# Shaping a nanobody for an EssD-like domain

How can one binder complement a surface where acidic, basic, polar and oily side chains lie close together? Every group it covers gives up some contact with water and needs a suitable partner in exchange. That is the problem posed by this site on a Type VII secretion system protein EssD-like domain-containing protein from Eubacteriales.

Target sequence: MNGGVFETYSSLDSLGRCGVAFANVCKETMPTEPRGEIGSVKPTGWHTVRYDDLIDGMYLYNRCHLIGYQLTGENANDRNLITGTRFLNMEGMLPFENMVADYVEETGNHVLYRVTPDFQGNELVARGVQMEGYSVEDNGAGICFNVYAYNIQPGIEIDYLTGDSRRVG

Starting nanobody (VHH): QLQLVESGGGLVQAGGSMRLSCAASGFTLTDRVGWHRQAPGKQRELVAKIRDGRIFYDDSVKGRFTISRDNTKNTVYLQMNSLKVEDTAVYYCAADVYEDYDLVDYWGQGTQVTVSS

In silico complex, binder last:
Amino acid sequence: MNGGVFETYSSLDSLGRCGVAFANVCKETMPTEPRGEIGSVKPTGWHTVRYDDLIDGMYLYNRCHLIGYQLTGENANDRNLITGTRFLNMEGMLPFENMVADYVEETGNHVLYRVTPDFQGNELVARGVQMEGYSVEDNGAGICFNVYAYNIQPGIEIDYLTGDSRRVG
Amino acid sequence: QLQLVESGGGLVQAGGSMRLSCAASGFTLTDRVGWHRQAPGKQRELVAKIRDGRIFYDDSVKGRFTISRDNTKNTVYLQMNSLKVEDTAVYYCAADVYEDYDLVDYWGQGTQVTVSS
């Protein structure tokens, strides 16, 4: 029994918004099965909208895992999903998720990984996420970061209160 | 529709060599591919992977196995030399693929490699 292994996802607040997600990421938390469908989850501020000429992949919003599926296998958990831009998902979060996943897979070690969405006031869409990672066994030598990734999309203006969007210019 | 198909497995004597192939159809392989194996009664373990130009090998196979990719054939390979009985396992290829706004791992069905003494 690996008694230090944990995953926690805060209860949704009164507006249905995510709180802190925090895990001790290791091989035991990582999935062994392909990811299932997540389209049934609609995080706060969700809109299905396309900007085909501006966005690789065409849709503005992704269902962004606070803690990526590759790290903990939590797929359709509404406490772990926010409305995030494709830019937040692919450019902001994924590189750090990959760094953690690769380190854990290659070393067998543990990474404390915490993601905090930044909801302002009554806004339904987070302004960004804070991501913190720390490799346990080597005292942070392999993984040590504390970064903020902005929930933006170049060329698009987002109303964070509602999730509505429009092309800039 | 999206598939990874391994081939090249089989029976080989210890000290021998074998090359596994994994062909992708329905999508283009990226620089995020790898090979895993699962021996009887053991958990699946990483053997080798490519990550954005970096190559990783498990210590048990370093110097004996080589992972490579042929973009023109949309195929990833595992060249296995100086094979040992403990290399006996089902070998799986895996690739990260962007699908539906998420990065998704695809896995092949596996190919059996049996190393006899």
């Amino acid at each position: 029994m690996n008694g230090g292994v944990f995953e926690t996802y805060s209860s949704l607040d009164s507006l249905g918004r995510c709180g802190v997600a925090f895990a001790n990421v290791c091989k035991e938390t990582m999935p062994t099965e392909p990811r299932g469908e997540i389209g049934s989850v609609k995080p706060t501020g969700w809109h299905t909208v396309r900007y085909d000429d501006l966005i690789d992949g065409m849709y503005l919003y992704n269902r962004c895992h606070l803690i990526g599926y590759q790290l903990t296998g939590e797929n359709a958990n509404d406490r772990n999903l926010i409305t995030g831009t494709r830019f937040l998902n692919m450019e902001g979060m994924l590189p750090f998720e990959n760094m953690v996943a690769d380190y854990v897979e290659e070393t067998g070690n543990h990474v404390l990984y915490r993601v905090t969405p930044d909801f302002q006031g009554n806004e339904l869409v987070a302004r960004g996420v804070q991501m913190e990672g720390y490799s346990v066994e080597d005292n942070g030598a392999g993984i040590c970061f504390n970064v903020y990734a902005y929930n933006i999309q170049p060329g698009i203006e987002i109303d964070y209160l509602t999730g509505d969007s429009r092309r800039v210019g | 529709q999206l598939q990874l198909v391994e081939s090249g497995g089989g029976l080989v004597q210890a000290g021998g060599s074998m090359r596994l192939s994994c062909a992708a159809s329905g999508f283009t392989l990226t620089d995020r591919v790898g090979w895993h194996r699962q021996a009887p009664g053991k958990q699946r373990e990483l053997v080798a992977k490519i990550r954005d130009g970096r190559i990783f090998y498990d210590d048990s196979v370093k110097g004996r196995f080589t992972i490579s990719r042929d973009n023109t054939k949309n195929t990833v390979y595992l060249q296995m030399n100086s094979l040992k009985v403990e290399d006996t396992a089902v070998y799986y290829c895996a690739a990260d693929v962007y699908e539906d706004y998420d990065l998704v791992d695809y896995w092949g069905q596996g190919t059996q490699v049996t190393v006899s003494s």

Numbering runs sequentially along each chain, without an antibody scheme. All structures and binding effects here are computed rather than measured, so they may be mistaken. Each mutant is built on and compared with the baseline, the best design so far.

## 1. L103N

What happens when asparagine replaces this CDR3 leucine?

Prediction: L103N ranks worse. The binder's Leu103 rests against target Leu94, whereas the mutant cannot be placed reliably. Losing a hydrophobic pairing is a plausible cause.

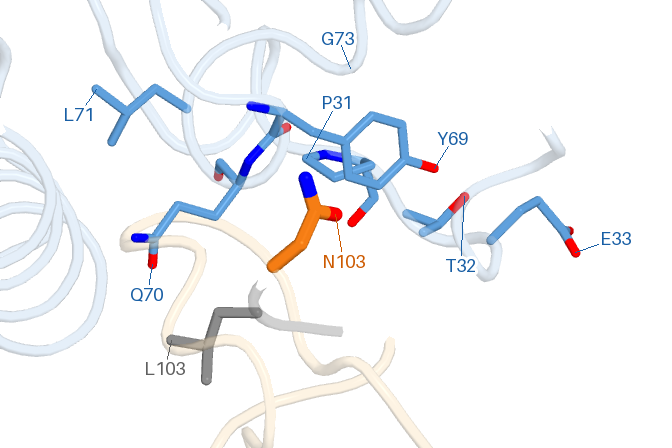
L103N overlaid on the earlier pose near target Tyr69 and Gln70, with the old side chain gray, the new one orange and target residues blue. Only one of the repeated predictions is pictured each time, with dashes for its possible hydrogen bonds; the description keeps to bonds found in a majority of the models.

## 2. L103Q

How does the longer amide of glutamine fare here?

Prediction: L103Q also comes out behind. No dependable binding mode emerges, which suggests that extra reach does not make an amide a substitute for leucine against target Leu94.

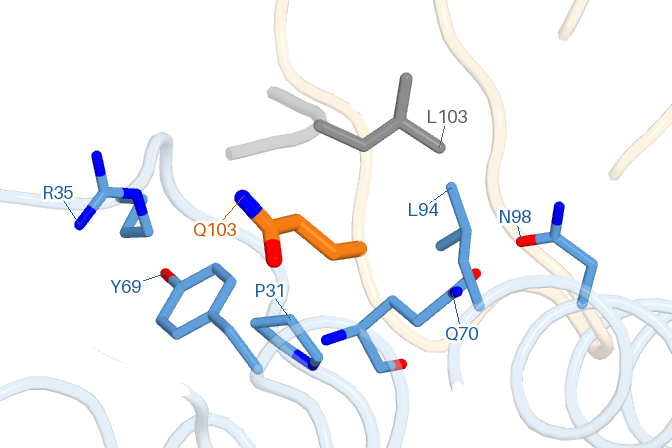
L103Q overlaid on the earlier pose near target Gln70, Leu94 and Asn98.

## 3. D31Y

What follows from swapping a CDR1 aspartate for tyrosine?

Prediction: D31Y is predicted to bind far better and becomes the baseline. The aspartate has no lasting partner, and the tyrosine only grazes target Met90. Meanwhile, binder Arg51 takes over from binder Arg32 against target Asn98 and hydrogen-bonds to it. The ring's light contact hardly explains so large a gain; the rearrangement or the removal of a negative charge may contribute.

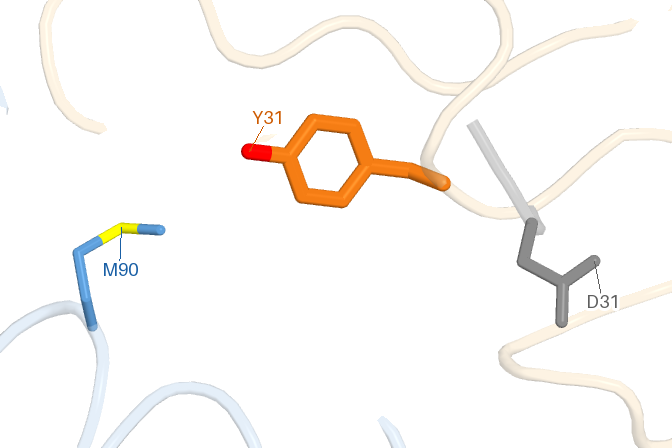
D31Y beside target Met90, with the old binder overlaid on the new pose.

## 4. Y101P

What does proline do in place of this CDR3 tyrosine?

Prediction: Y101P is predicted to destabilize the complex greatly. The tyrosine lies against target Asn62 and makes a backbone hydrogen bond to target Asn89. Proline instead meets target Tyr59 as the nanobody shifts. New contacts form with target Arg86 and Pro34, but apparently cannot repay those lost with target Arg35 and Leu94.

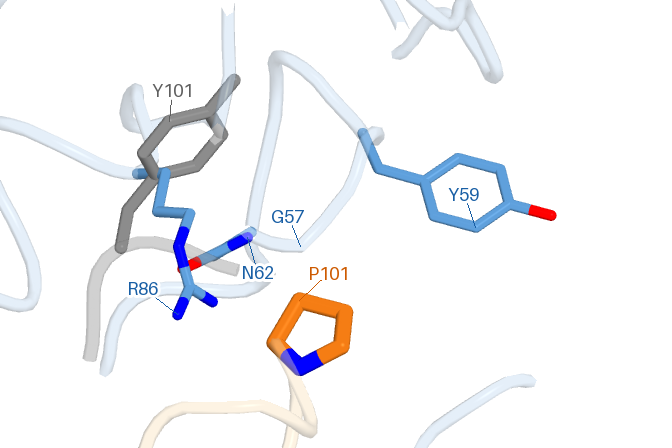
Y101P near target Tyr59 and Asn62, with the old binder overlaid on the new pose.

## 5. F56N+D100V+L103Y

How do one CDR2 mutation and two in CDR3 act together?

Prediction: F56N+D100V+L103Y ranks far worse. In the baseline, binder Phe56 leans on target Glu106, binder Asp100 forms a salt bridge with target Arg35, and binder Leu103 meets target Leu94. The mutant has no reliable placement, and no single mutation can be blamed.

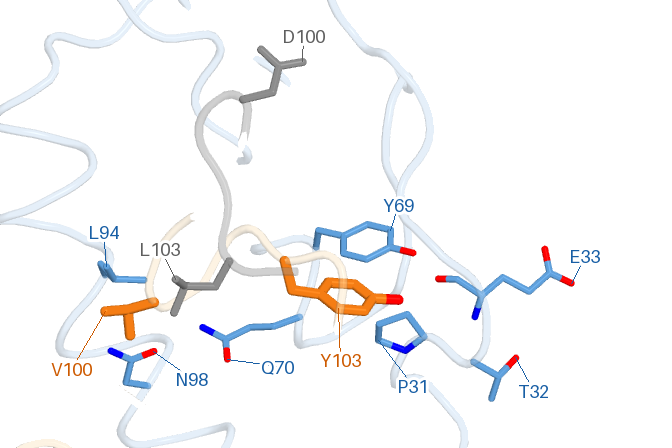
L103Y and D100V overlaid on the earlier pose near target Tyr69, Gln70 and Leu94.

## 6. L103W

What is the effect of tryptophan at binder position 103?

Prediction: The L103W mutant is expected to be a much weaker binder. The indole keeps leucine's contact with target Leu94 and also reaches target Met90, but binder Asp100 loses its salt bridge to target Arg35. The bulky ring may unsettle the rest of CDR3.

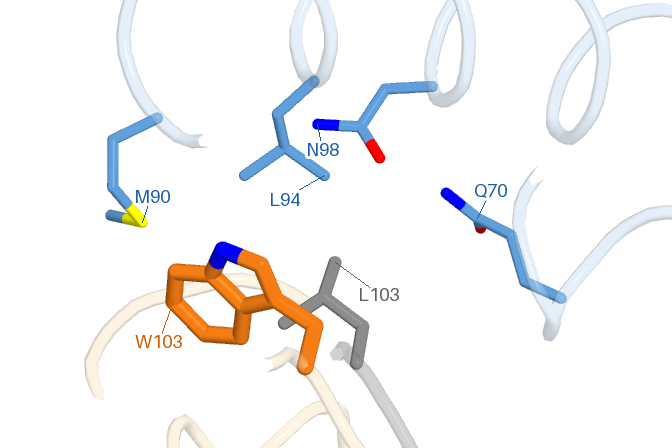
L103W with target Gln70, Met90, Leu94 and Asn98.

## 7. D102A

What if the binder's Asp102, in CDR3, is trimmed to alanine?

Prediction: D102A is predicted to stabilize the complex and is carried forward. The aspartate touches target Arg35 and hydrogen-bonds to target His65, but sits close to the like charge of target Glu97. Alanine only brushes the first two. Relief from repulsion probably outweighs the lost bond.

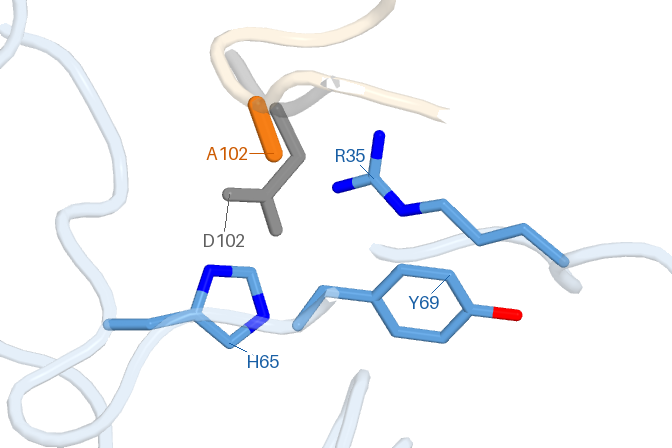
D102A with target Arg35, His65 and Tyr69.

## 8. L103H

How does histidine compare with the binder's Leu103?

Prediction: L103H comes out far behind. Histidine retains contact with target Leu94 and adds target Gln70, yet binder Tyr31 leaves target Met90, and CDR3 loses hydrogen bonds to target Asn62 and Arg35. A flat, polar ring seems to fit poorly here.

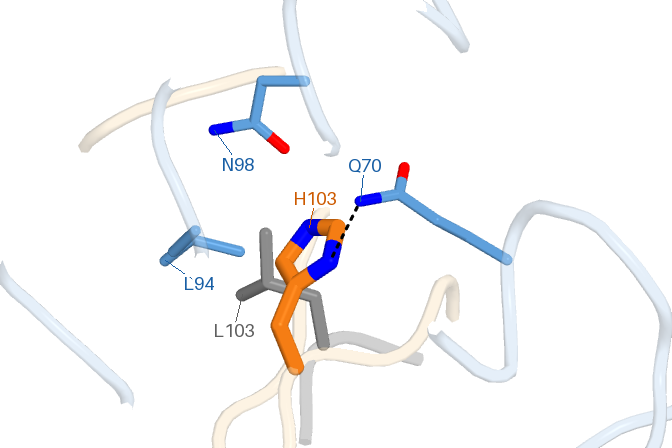
L103H with target Gln70, Leu94 and Asn98.

## 9. Y98F

What comes of removing the hydroxyl from the binder's Tyr98 in CDR3?

Prediction: Y98F ranks better and joins the baseline. Tyrosine hydrogen-bonds to target Asn62 and Asn89 while lying against target Arg86 and Met90. Phenylalanine keeps only the methionine contact. The hydroxyl's bonds may not cover the cost of taking it out of water, whereas a plain aromatic ring suits methionine well.

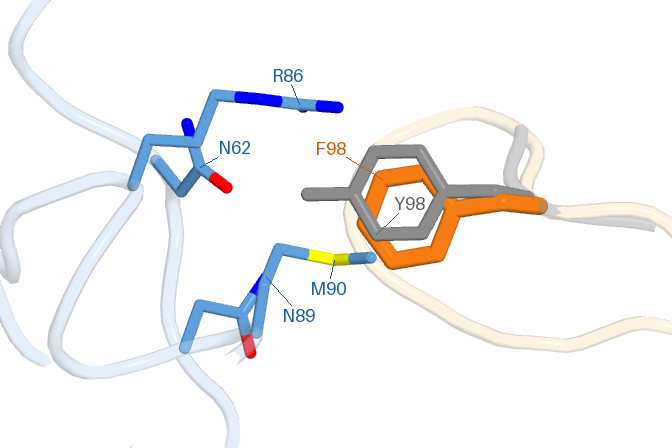
Y98F with target Asn62, Arg86, Asn89 and Met90.

## 10. L103N

How does asparagine at position 103 behave on the present baseline?

Prediction: L103N is predicted to bind far worse. This time the asparagine has a defined place, touching target Leu94 and Gln70 and hydrogen-bonding to target Asn98. Binder Phe98 also reaches target Leu94, while binder Tyr31 loses target Met90. The new contacts appear to be poor compensation for leucine's nonpolar surface.

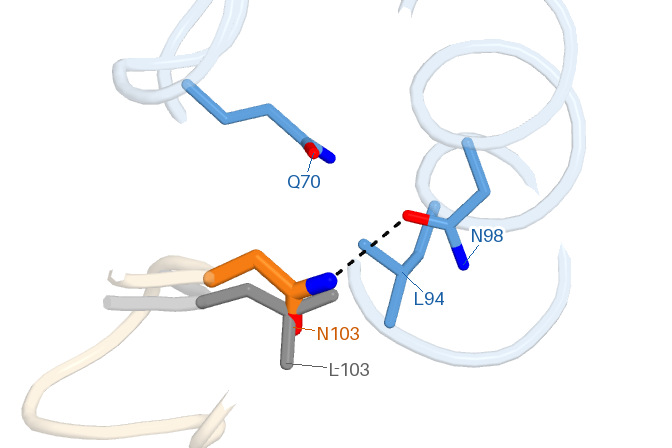
L103N with target Gln70, Leu94 and Asn98.

## 11. Y101E

What happens when an acid replaces the binder's Tyr101?

Prediction: Y101E comes out behind. Like tyrosine, glutamate contacts target Asn62 and Arg63 and makes a backbone hydrogen bond to target Asn89. It adds a salt bridge to that arginine but gives up target Ile38. The lost hydrophobic contact and the cost of partly burying a charge may outweigh the ion pair.

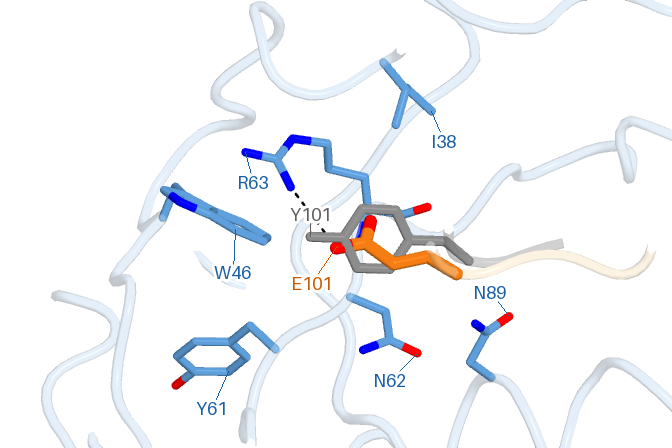
Y101E with target Ile38, Asn62, Arg63 and Asn89.

## 12. D100E+Y101E+L103F

How does CDR3 respond to two new glutamates and a phenylalanine?

Prediction: D100E+Y101E+L103F ranks far worse. Binder position 100 trades its backbone hydrogen bond to target Arg35 for glancing contacts with target Asn62 and Arg86. Binder Glu101 again pairs with target Arg63 and misses target Ile38. Binder Phe103 spans target Leu94 and Met90, while binder Tyr31 loses the latter. This mutant alone cannot apportion the damage.

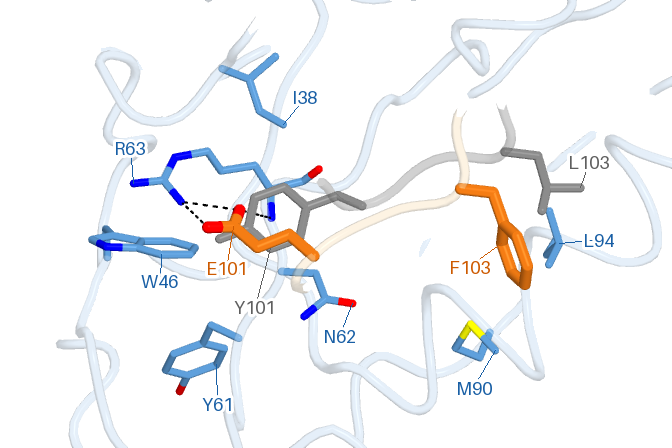
Y101E and L103F with target Ile38, Arg63, Met90 and Leu94.

## 13. A102Y

What does tyrosine do in place of the binder's Ala102?

Prediction: A102Y is predicted to destabilize the complex severely. Alanine skims target Arg35, His65 and Tyr69. Tyrosine settles against the arginine, but binder Glu99 and Asp100 both lose their backbone hydrogen bonds to it. A large ring probably keeps the loop from approaching closely.

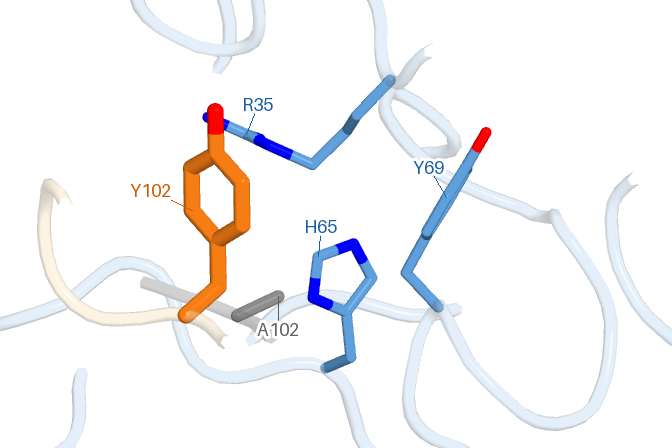
A102Y with target Arg35, His65 and Tyr69.

## 14. E99G

What if the binder's Glu99, in CDR3, becomes glycine?

Prediction: E99G is expected to give a much weaker binder. The glutamate holds target Arg35 through a backbone hydrogen bond, which glycine could in principle keep, yet no trustworthy pose emerges. The contacts do not explain this, though glycine may make the loop too flexible.

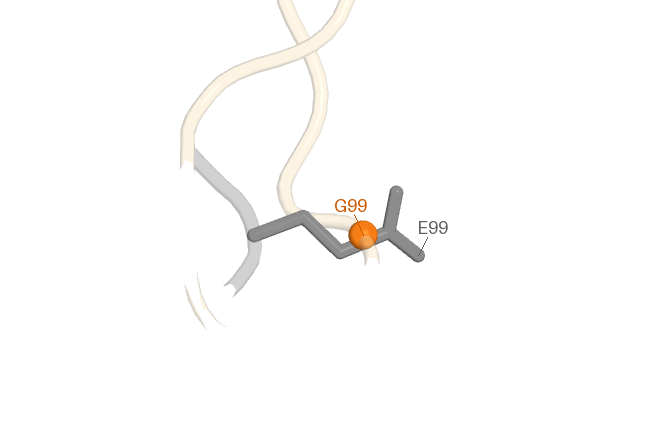
E99G overlaid on the earlier pose, with no target residue close enough to draw.

## 15. R54Y+F98V+L103Y

What results from a tyrosine in CDR2 combined with valine and tyrosine in CDR3?

Prediction: R54Y+F98V+L103Y falls far behind. Binder position 54 exchanges its salt bridge to target Glu106 for packing and a hydrogen bond. Binder Val98 still meets target Met90, but binder Tyr103 engages target Arg35 instead of Leu94. The pose shifts, and binder Arg32 and His36 let go of target Glu105. Weaker charge pairing and the lost leucine contact could both matter.

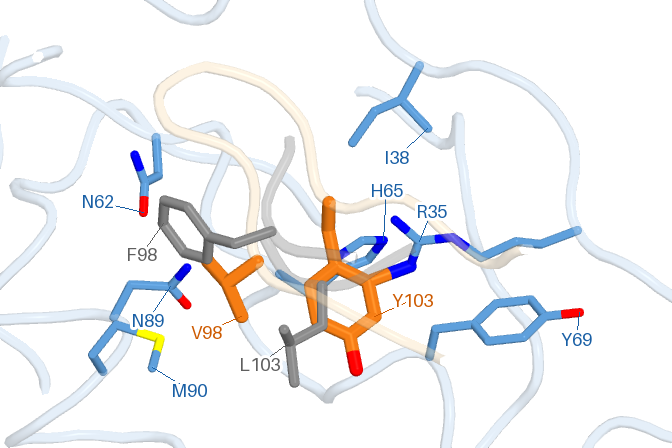
L103Y and F98V near target Arg35 and Met90, with the old binder overlaid on the new pose.

## 16. L103F

How does phenylalanine at position 103 fare on its own?

Prediction: L103F is predicted to bind far worse. Like tryptophan, it touches target Met90 as well as Leu94. Binder Tyr31 loses that methionine, and hydrogen bonds from binder His36 to target Glu105 and from binder Asp100 to target Arg35 disappear. Shape seems to count here as well as hydrophobicity.

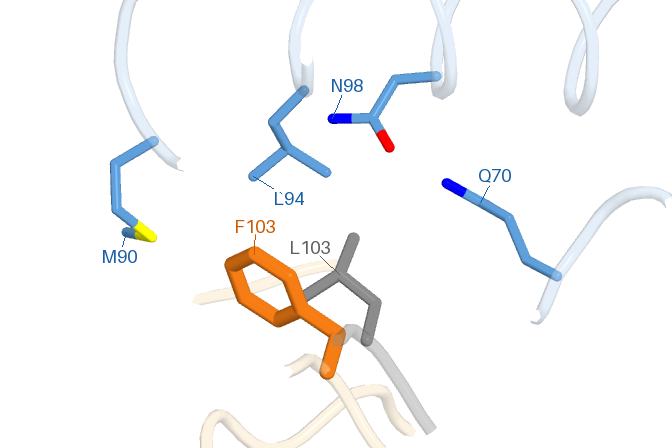
L103F with target Gln70, Met90, Leu94 and Asn98.

## 17. L103E

What is the effect of a negative charge at the same position?

Prediction: L103E ranks far worse. The mutant finds no convincing position on the target, plausibly because target Leu94 can pair with a leucine but offers a carboxylate nothing in exchange for water.

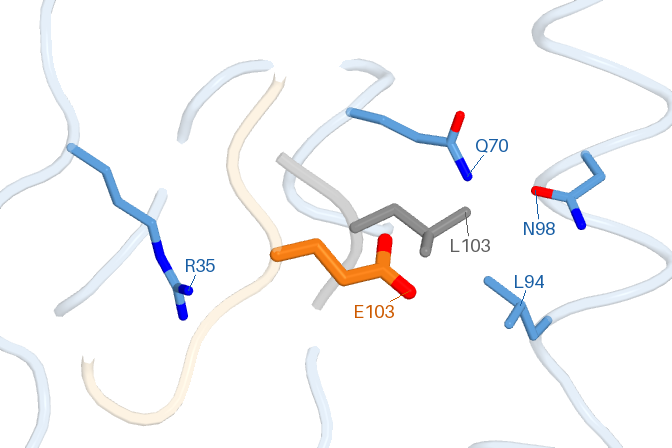
L103E overlaid on the earlier pose near target Arg35, Gln70 and Leu94.

## 18. D100E+Y101P+D105S

How do glutamate, proline and serine act together in CDR3?

Prediction: D100E+Y101P+D105S comes out ahead and becomes the baseline. Binder Glu100 keeps the backbone hydrogen bond to target Arg35 and adds bonds to target Asn62 and the backbone of target Arg63. Binder Pro101 preserves tyrosine's packing against target Ile38 and Arg63 and its backbone bond to target Asn89, while exchanging target Asn62 for His65. Binder position 105 has no lasting contact before or after. Elsewhere, binder Ala102 settles against target Tyr69 and binder Tyr31 leaves target Met90.

Proline alone ranks far worse on an earlier baseline, so its effect seems to depend on its neighbors. None of the three mutations can take sole credit.

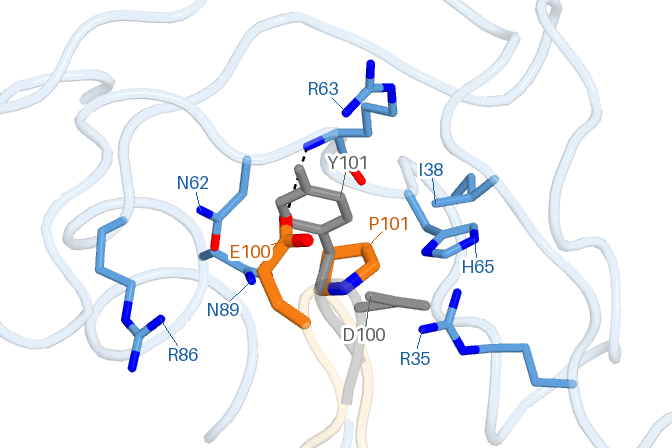
Y101P and D100E with target Arg35, Ile38, Asn62, Arg63 and His65.

## The resulting design

The best design overall carries D31Y+Y98F+D100E+Y101P+D102A+D105S. It is predicted to bind far better than the start, with a confidently modelled interface.

Final sequence: QLQLVESGGGLVQAGGSMRLSCAASGFTLTYRVGWHRQAPGKQRELVAKIRDGRIFYDDSVKGRFTISRDNTKNTVYLQMNSLKVEDTAVYYCAADVFEEPALVSYWGQGTQVTVSS

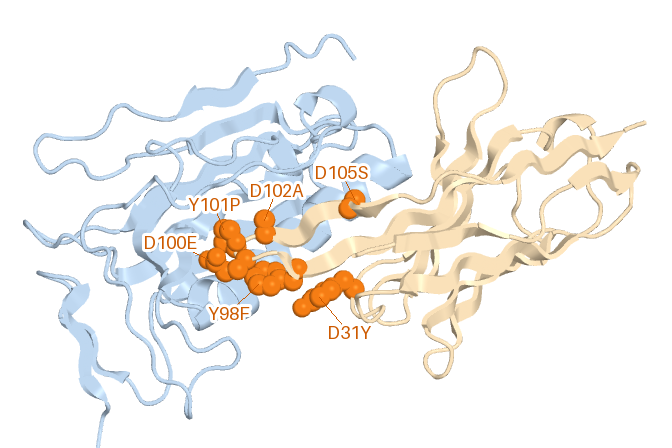
The whole final complex, with the target pale blue, the binder pale orange and side chains that differ from the start as orange spheres.

## What this target wants

The predictions favor positive charge opposite the target's acidic Asp102, Glu105 and Glu106. Binder Arg32, Lys49, Arg51 and Arg54 supply it, with binder Leu46 and Phe56 packing alongside, although none of these is mutated alone.

In CDR3, the clearest preference is for leucine at 103 against target Leu94: every amide, acidic or aromatic replacement tried ranks lower. The predictions also favor phenylalanine over tyrosine at 98 against target Met90, and a small, uncharged alanine at 102. Binder Glu99 and Glu100 hold target Arg35 through their backbones, and binder Pro101 is favored only in the combination that includes Glu100 and Ser105. In CDR1, tyrosine at 31 is strongly preferred to aspartate despite little direct contact.

The predictions argue against glycine at 99, glutamate at 101, and acid or bulk at 102. Added contacts at one position repeatedly accompany losses elsewhere, so the favored side chains appear to be those that let the whole loop stay seated.